Edits to a minibinder against an alphaproteobacterial nucleotidyltransferase

The target is a nucleotidyltransferase from Alphaproteobacteria.

Target sequence: MPIPDLTPFGVLPTGCYDCTLAEIQARYTTNQHRQELWTSFQQFLHWINNQPRPANCLIDGGFTSDKAAPKDIDVVFDLSGCNDGDRNHWFIVFMSQRNQIYIDYRVDFWVYYPGAGNDLRAFFEYVKPEEALVRGMQPQDRKGLLRVVL

Starting binder sequence: SKNKTAKELLEEIERIFAKIIKELKEQNEDGRIALIKSMLDIPLSNSIKAELVKRLQIYLGDEYRKNKNEEVLKLLKELDKVYDELFDKIISQ

In silico complex, binder last:
């Protein structure tokens, strides 16, 4: 399933696009820096294979934009379909290991589920206000993100 | 042992966030900027600080999108620096 082209503002159009890891790799590993980020992300995926599996994850941020050298890959585990034990596991991993995950894999790791108390709309649907200004976007303009089954 | 539930951790985060919002509302503009800068120095793990910063970004982002208030934009710019610095502390060059 093809990932849509970026808008003229250099971000994904509004929506959540189901895709494969291979499709993301083919579309976004366009230079050496991005290939290095992707390799580290694959090591992160290997690391999670030893733990309860989230049903899917969301990929967002500078890696899914026209930015030539994004700092990291933004990853959200969508835990809304998980049982309570798996939710607790991943939330504790998030609270205790988020920093180490960033150091080891350059993944900006987050979790999402109903009742988590954060409204991730600002994370998923909107560009940061300063970045929106640079891109010529309005603060309320929305962007898209990618969804992958793990 | 040390295994807290997601619910227990979220309740703790919510209590701390409520205190931050209360203090933010009691301050003037300079005090709000100082409060945001001081979040780096709170004696909490960087994961908890990152969650608190993200919640505040969401809160202020919603306010900015409703009203386009220049003070709110200044606070969001400062908060973005704090968020980036949390990662810089971890990476340490």
């Amino acid at each position: 399933m093809p990932i849509p082209d970026l808008t003229p503002f250099g971000v994904l159009p509004t929506g959540c696009y189901d895709c494969t890891l291979a499709e993301i790799q083919a579309r976004y590993t366009t230079n050496q820096h991005r290939q290095e980020l992707w390799t580290s992300f694959q090591q992160f995926l290997h690391w999670i294979n030893n733990q309860p599996r989230p049903a899917n994850c969301l990929i967002d941020g500078g890696f899914t934009s026209d930015k030539a050298a994004p700092k990291d890959i933004d990853v959200v585990f969508d835990l809304s379909g998980c049982n309570d034990g798996d939710r607790n596991h991943w939330f504790i991993v998030f609270m205790s290991q988020r920093n180490q995950i960033y150091i080891d894999y350059r993944v900006d790791f987050w979790v999402y589920y109903p009742g988590a108390g954060n409204d991730l709309r600002a994370f998923f649907e909107y560009v940061k206000p300063e970045e929106a200004l640079v891109r010529g976007m309005q603060p309320q303009d929305r962007k898209g993100l990618l969804r992958v089954v793990l | 042992s040390k295994n807290k539930t997601a619910k227990e951790l979220l309740e703790e985060i919510e209590r701390i966030f409520a205190k931050i919002i209360k203090e933010l509302k009691e301050q003037n503009e300079d005090g709000r900027i100082a409060l945001i800068k001081s979040m780096l120095d709170i004696p909490l793990s960087n994961s908890i600080k990152a969650e608190l910063v993200k919640r505040l970004q969401i809160y202020l982002g919603d306010e900015y999108r409703k009203n386009k208030n220049e003070e709110v934009l200044k606070l969001l710019k400062e908060l973005d620096k704090v968020y980036d610095e949390l990662f810089d502390k971890i990476i340490s060059q």

All structures and binding outcomes described here are computed, not measured.

The first mutant combines Arg55Ile and Lys77Glu. Binder Arg55, in helix 3, hydrogen-bonds to the backbone of target Ala116 and Gly117, while Lys77, in helix 4, lies against target Glu130. The pair is flagged as probably binding far more loosely than the starting design, which stays the working design. No reliable complex emerges. Isoleucine cannot make the side-chain hydrogen bonds and glutamate may repel Glu130, so either edit could be responsible.

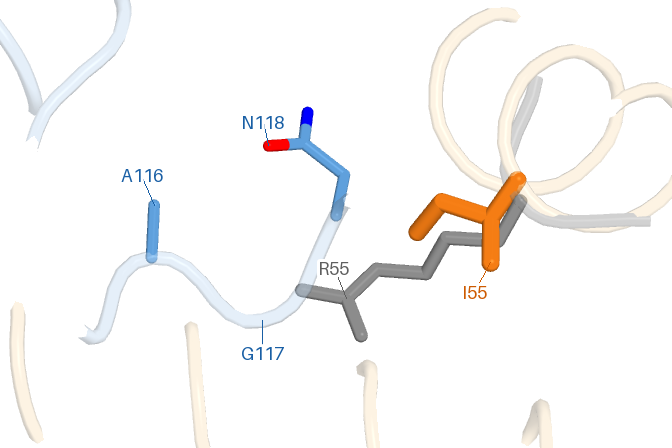
Arg55Ile laid onto the earlier pose, with the old side chain gray, the new one orange and target Ala116, Gly117 and Asn118 blue. Only one of the repeated predictions is pictured each time, with dashes for its possible hydrogen bonds; the text follows the consensus of the predictions, so the two can differ.

Arg55Val is next paired with Arg65Val, replacing a helix 3 arginine that contacts target Tyr126, Pro139 and Gln140. Relative to the working design, the edits make a poorer predicted binder. Its placement is uncertain, but valines may be too short to reach these target loops.

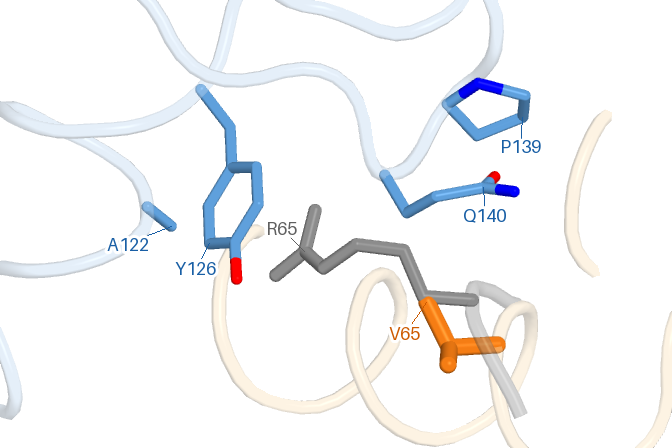
Arg65Val laid onto the earlier pose, near target Tyr126, Pro139 and Gln140.

Ala6Lys alters helix 1, where the alanine sits against target Asn88 and Phe91 and forms a backbone hydrogen bond with Asn88. Predicted binding is sharply down from the working design, with no dependable pose. A long, charged side chain probably fits this snug site badly.

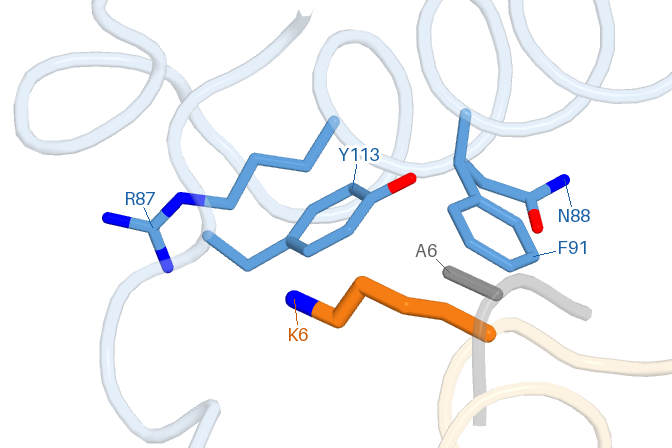
Ala6Lys beside target Asn88, Phe91 and Tyr113.

Asn46His and Arg65Met change a binder residue that grazes target Asn99 and the arginine beside target Pro139. Against the working design, they are predicted to leave a far poorer binder. No clear binding mode appears, and possible crowding by histidine cannot be separated from loss of the arginine.

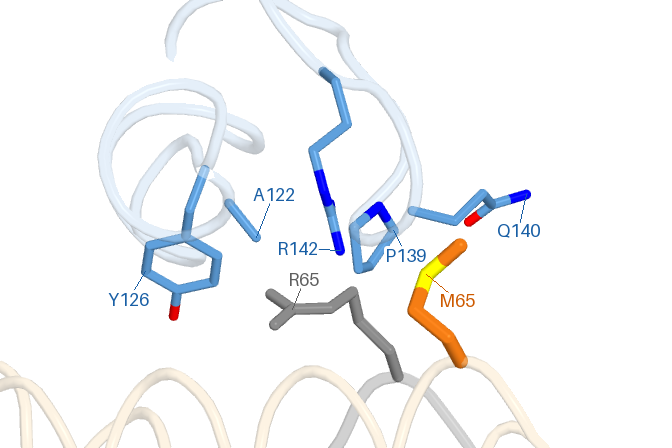
Arg65Met near target Tyr126, Pro139, Gln140 and Arg142.

Ala50Val enlarges a helix 3 residue in light contact with target Arg98 and Trp110. The prediction flags it as probably much looser than the working design and cannot place it reliably. There may be no room for a branched side chain, and valine also favors helices less than alanine does.

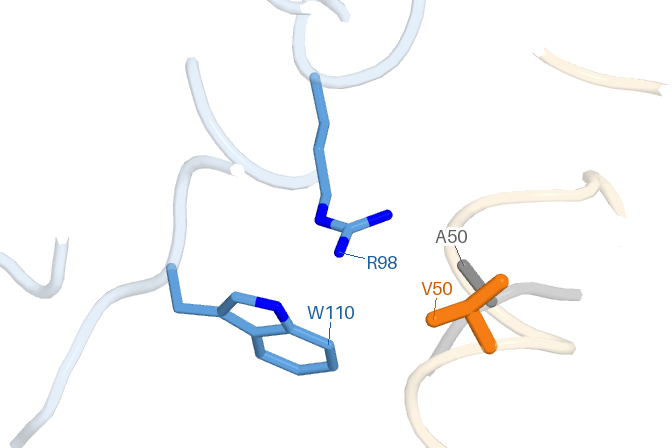
Ala50Val beside target Arg98 and Trp110.

Ser47Leu comes with Arg65Ile. Binder Ser47 hydrogen-bonds to the backbone of target Phe94 and Met95, while binder Arg65 meets the Pro139 loop. Relative to the working design, the mutant is a much poorer predicted binder, with no settled pose. Loss of the serine hydroxyl is a plausible cause, though the second edit may contribute.

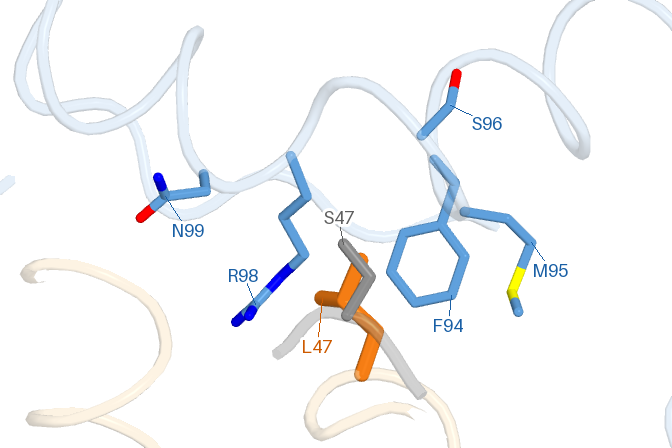
Ser47Leu near target Phe94, Met95, Arg98 and Asn99.

Ile91Leu shifts the branch point of a helix 4 side chain resting on target Tyr102. Predicted binding is up on the working design, and the edit is carried forward. Leu91 keeps Tyr102 and also reaches target Arg106. Elsewhere, binder Asn46 and Lys54 gain contact with target Asn99 and Leu120, respectively, while binder Leu10 loses target Tyr113. Leucine's shape and greater helix preference may seat this end of the helix better.

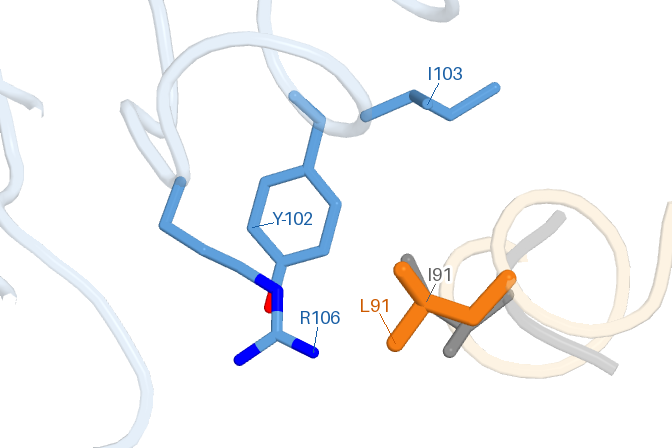
Ile91Leu beside target Tyr102, Ile103 and Arg106.

Ser47Gln and Lys77Ile replace the backbone-binding serine and a lysine that now forms a salt bridge with target Glu130. Against the working design, they are expected to leave a far poorer binder. The complex is poorly defined, and disruption of either polar interaction could account for the drop.

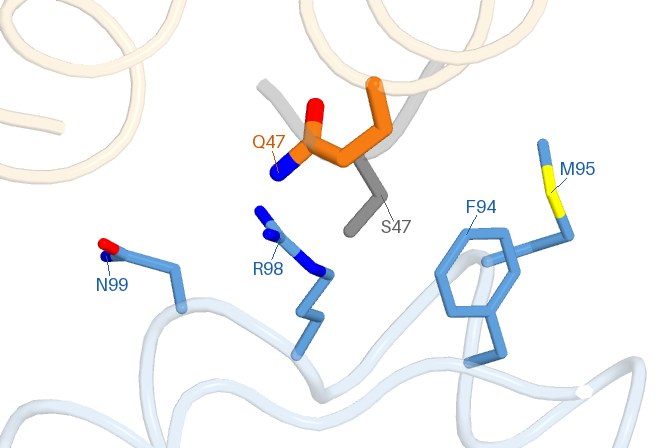
Ser47Gln near target Phe94, Met95, Arg98 and Asn99.

Ser47Gln is then combined with Lys54Arg, at a helix 3 position touching target Trp110, Leu120 and Phe123. This pair is flagged as probably far looser than the working design. No convincing pose is found, and suspicion falls on the glutamine shared with the previous mutant.

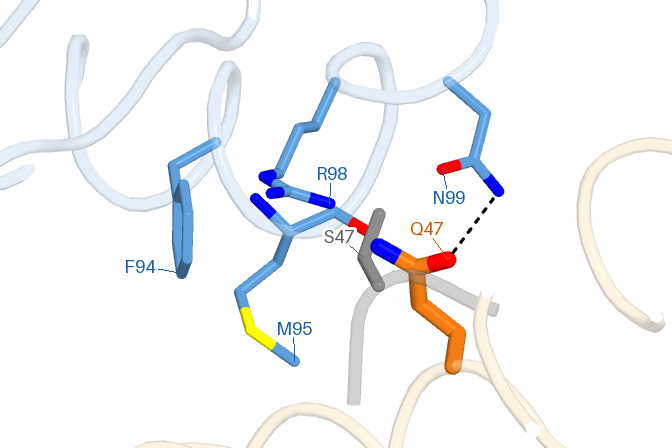
Ser47Gln with target Phe94, Met95, Arg98 and Asn99.

Arg65Tyr alone replaces the arginine lying along target Tyr126, Pro139 and Gln140. Relative to the working design, it makes a much poorer predicted binder, whose orientation is unresolved. A rigid ring may not substitute for arginine's flexible reach and charge.

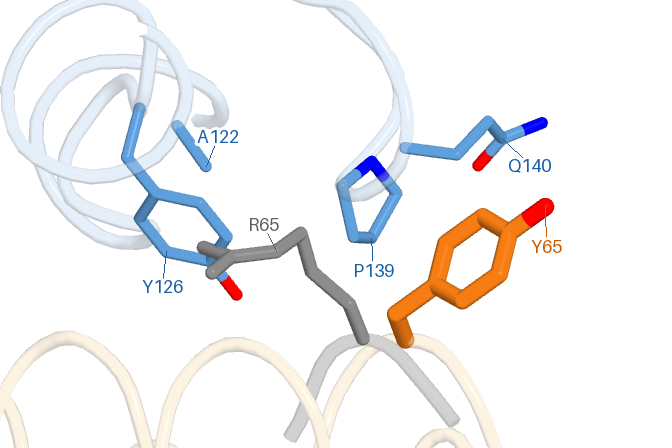
Arg65Tyr near target Tyr126, Pro139 and Gln140.

Ser47Gln by itself removes the hydroxyl that engages the backbone of target Phe94 and Met95. Computed binding is far down from the working design, again without a trustworthy pose. Glutamine can form hydrogen bonds yet fares as badly as the leucine-containing mutant, suggesting that the site needs a short side chain and that polarity is not enough.

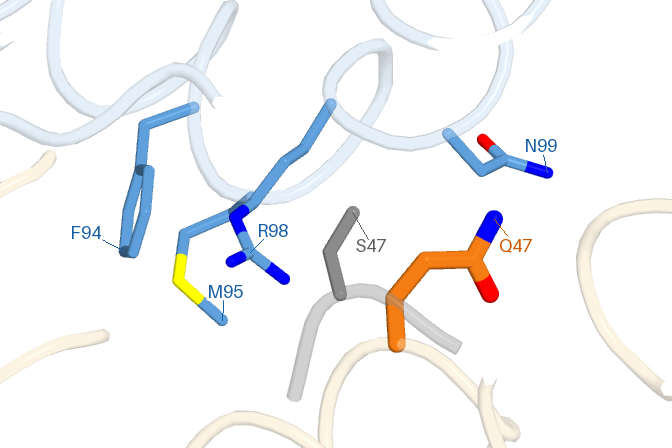
Ser47Gln beside target Phe94, Met95, Arg98 and Asn99.

Tyr64Leu and Phe87Lys replace two binder aromatics. Tyr64, in helix 3, contacts target Pro129 and Pro139, and Phe87, in helix 4, contacts target Arg98, Tyr102 and Asp108. Against the working design, the edits are predicted to leave a far better binder, and both are kept. Lys87 forms salt bridges with target Asp72 and Asp108 while still touching Tyr102, and Leu64 retains Pro139. Binder Leu10, Ala50 and Ile58 gain contacts with target Tyr113, Trp110 and Asn118, respectively, while the losses include a salt bridge from binder Asp80 to target Lys128. Lysine plausibly suits its site by offering hydrocarbon to the tyrosine and charge to the aspartates, although the gain belongs to the pair.

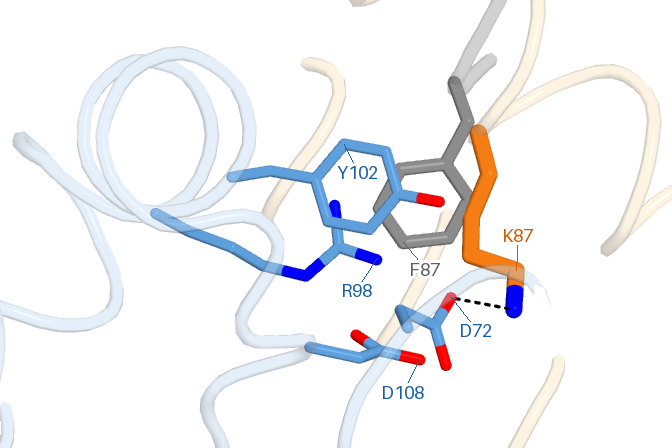
Phe87Lys among target Asp72, Arg98, Tyr102 and Asp108.

Leu10Tyr is paired with Arg65Tyr. Binder Leu10 touches target Phe91 and Tyr113, and binder Arg65 now sits near the like-charged target Arg142. Relative to the working design, the mutant is a far poorer predicted binder and cannot be placed with confidence. Tyr10 may crowd the target's rings, but Arg65Tyr has already been unfavorable alone.

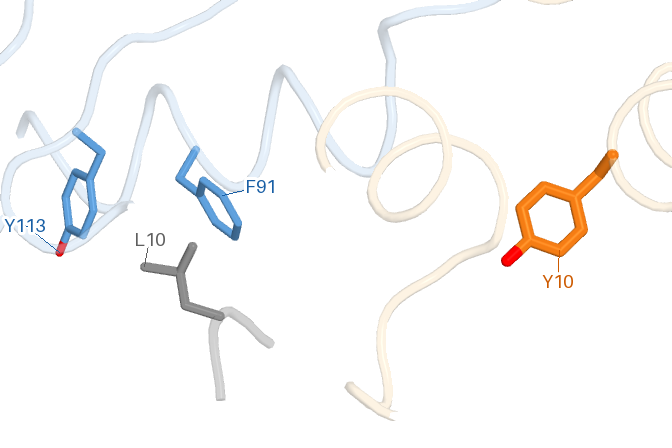
Leu10Tyr laid onto the earlier pose, beside target Phe91 and Tyr113.

Leu10Thr and Lys54Phe change the same leucine and the lysine lying across target Trp110 and Phe123. Modelled binding is down from the working design. Thr10 touches target Ala116 in place of Phe91 and Tyr113. Phe54 keeps the lysine's partners and adds target Asn118 and Ala122, while binder Ile58 loses Asn118 and Phe123. Poorer hydrophobic packing by threonine, or displacement of Ile58 by the new ring, may outweigh the added contacts.

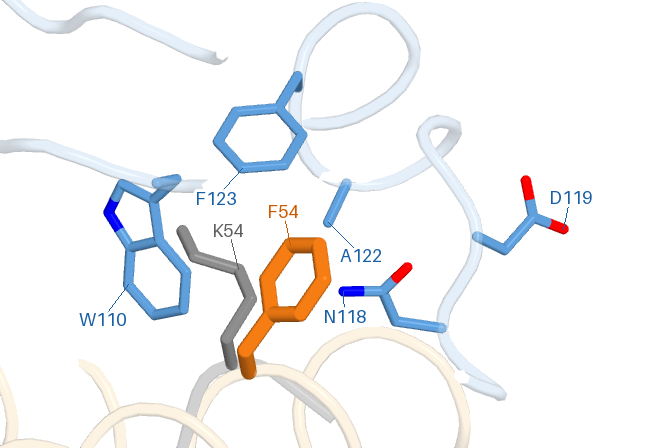
Lys54Phe among target Trp110, Asn118, Ala122 and Phe123.

Lys87Phe and Leu91Ile restore two starting residues, replacing the lysine paired with target Asp72 and Asp108 and the leucine against target Tyr102 and Arg106. The prediction flags this as probably far looser than the working design. Phe87 touches Tyr102 and Asp108 without salt bridges, and Ile91 keeps only Tyr102. Binder Asn46 and Ser47 lose hydrogen bonds to target Arg98 and Met95, though binder Asp62 gains a salt bridge with target Arg142. Leu64 alone thus appears insufficient, which supports a joint contribution from Lys87 and Leu91.

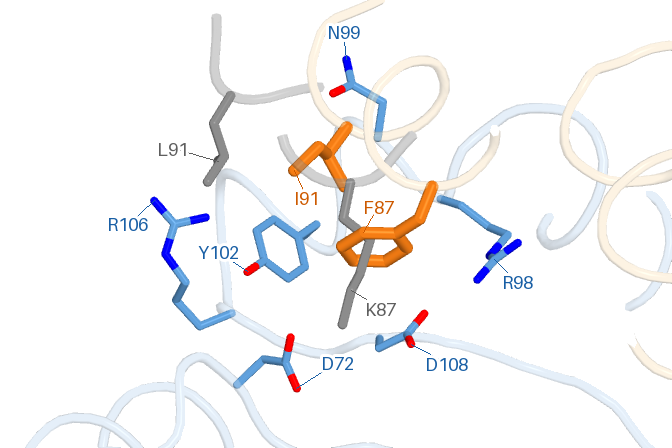
Lys87Phe and Leu91Ile near target Asp72, Tyr102, Arg106 and Asp108.

Arg65Tyr returns as a single edit, now removing a positive charge near target Arg142. Against the working design, it is predicted to leave a much poorer binder, with no well-defined complex. Relieving repulsion might be expected to help, so the contacts do not explain this result.

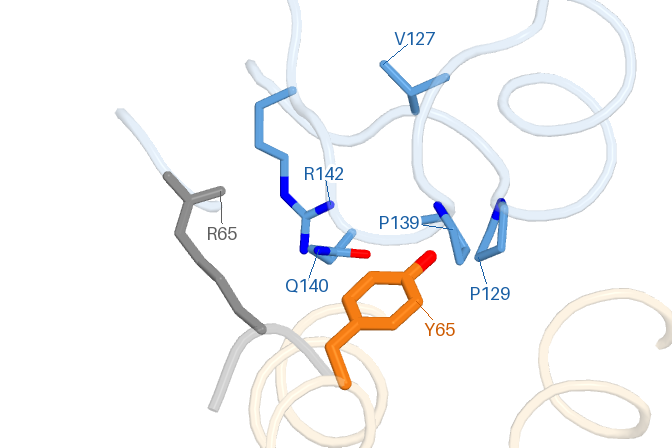
Arg65Tyr laid onto the earlier pose, near target Pro139, Gln140 and Arg142.

Lys54Arg alone alters the side chain lying on target Trp110 and Phe123. Its predicted binding is probably indistinguishable from that of the working design, and it is not adopted. Arg54 keeps both partners, and binder Leu9 regains target Met95. Either long, cationic side chain seems to suit these rings, which further implicates Ser47Gln in the earlier pairing.

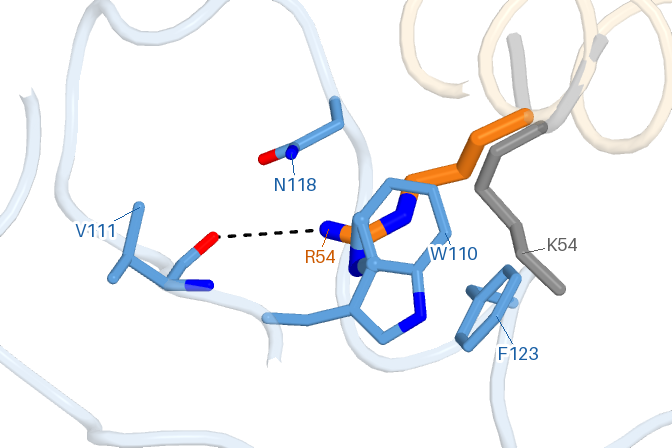
Lys54Arg beside target Trp110, Asn118 and Phe123.

Lys68Gly removes a side chain that touches target Gln140 from the binder loop between helices 3 and 4. Relative to the working design, it makes a far poorer predicted binder, lacking a reliable pose. Besides losing that contact, glycine may loosen the loop that positions the two helices.

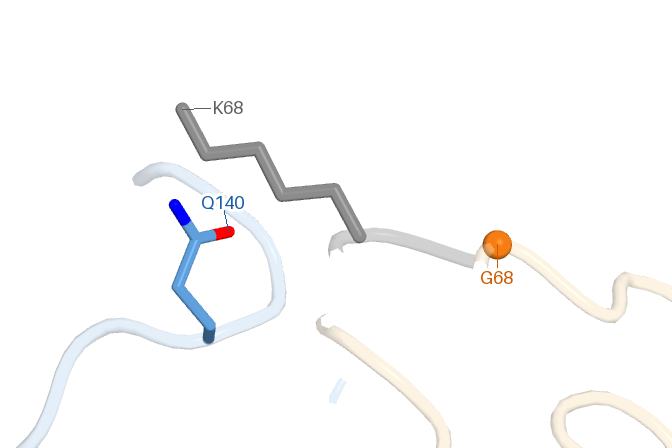
Lys68Gly laid onto the earlier pose, beside target Gln140.

The best design overall carries Tyr64Leu, Phe87Lys and Ile91Leu. It is predicted to bind far better than the start, with a confidently modelled interface.

Final binder sequence: SKNKTAKELLEEIERIFAKIIKELKEQNEDGRIALIKSMLDIPLSNSIKAELVKRLQIYLGDELRKNKNEEVLKLLKELDKVYDELKDKILSQ

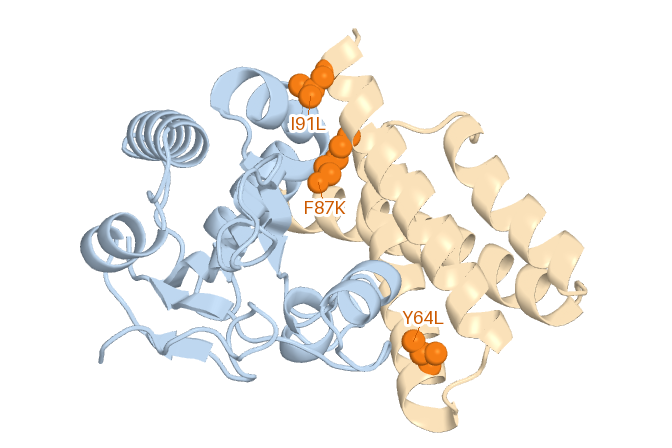
The final complex, with the target pale blue, the binder pale orange and side chains that differ from the start as orange spheres.

The predictions favor a binder whose helix 4 combines lysine at 87, facing target Asp72 and Asp108, with leucine at 91, against target Tyr102 and Arg106. The unedited binder Tyr83 hydrogen-bonds to target Arg98 and Asp108 nearby. Along helix 3, they favor a short hydrogen-bonding serine at 47, a small alanine at 50, and lysine or arginine at 54 over target Trp110 and Phe123, with leucine accommodated at 64. Helix 1 is best served by alanine at 6 and leucine at 10 against target Phe91. Binder Arg55, Arg65, Lys68 and Lys77 appear worth keeping, although the evidence for positions 10, 55, 64 and 77 comes only from paired edits.

The predictions disfavor the larger side chains tried at binder positions 6, 47 and 50, tyrosine at 65, glycine at 68, and a joint return to Phe87 and Ile91. They also suggest that a lightly contacting residue need not have room to grow, and that extra contacts at one position need not improve the whole interface.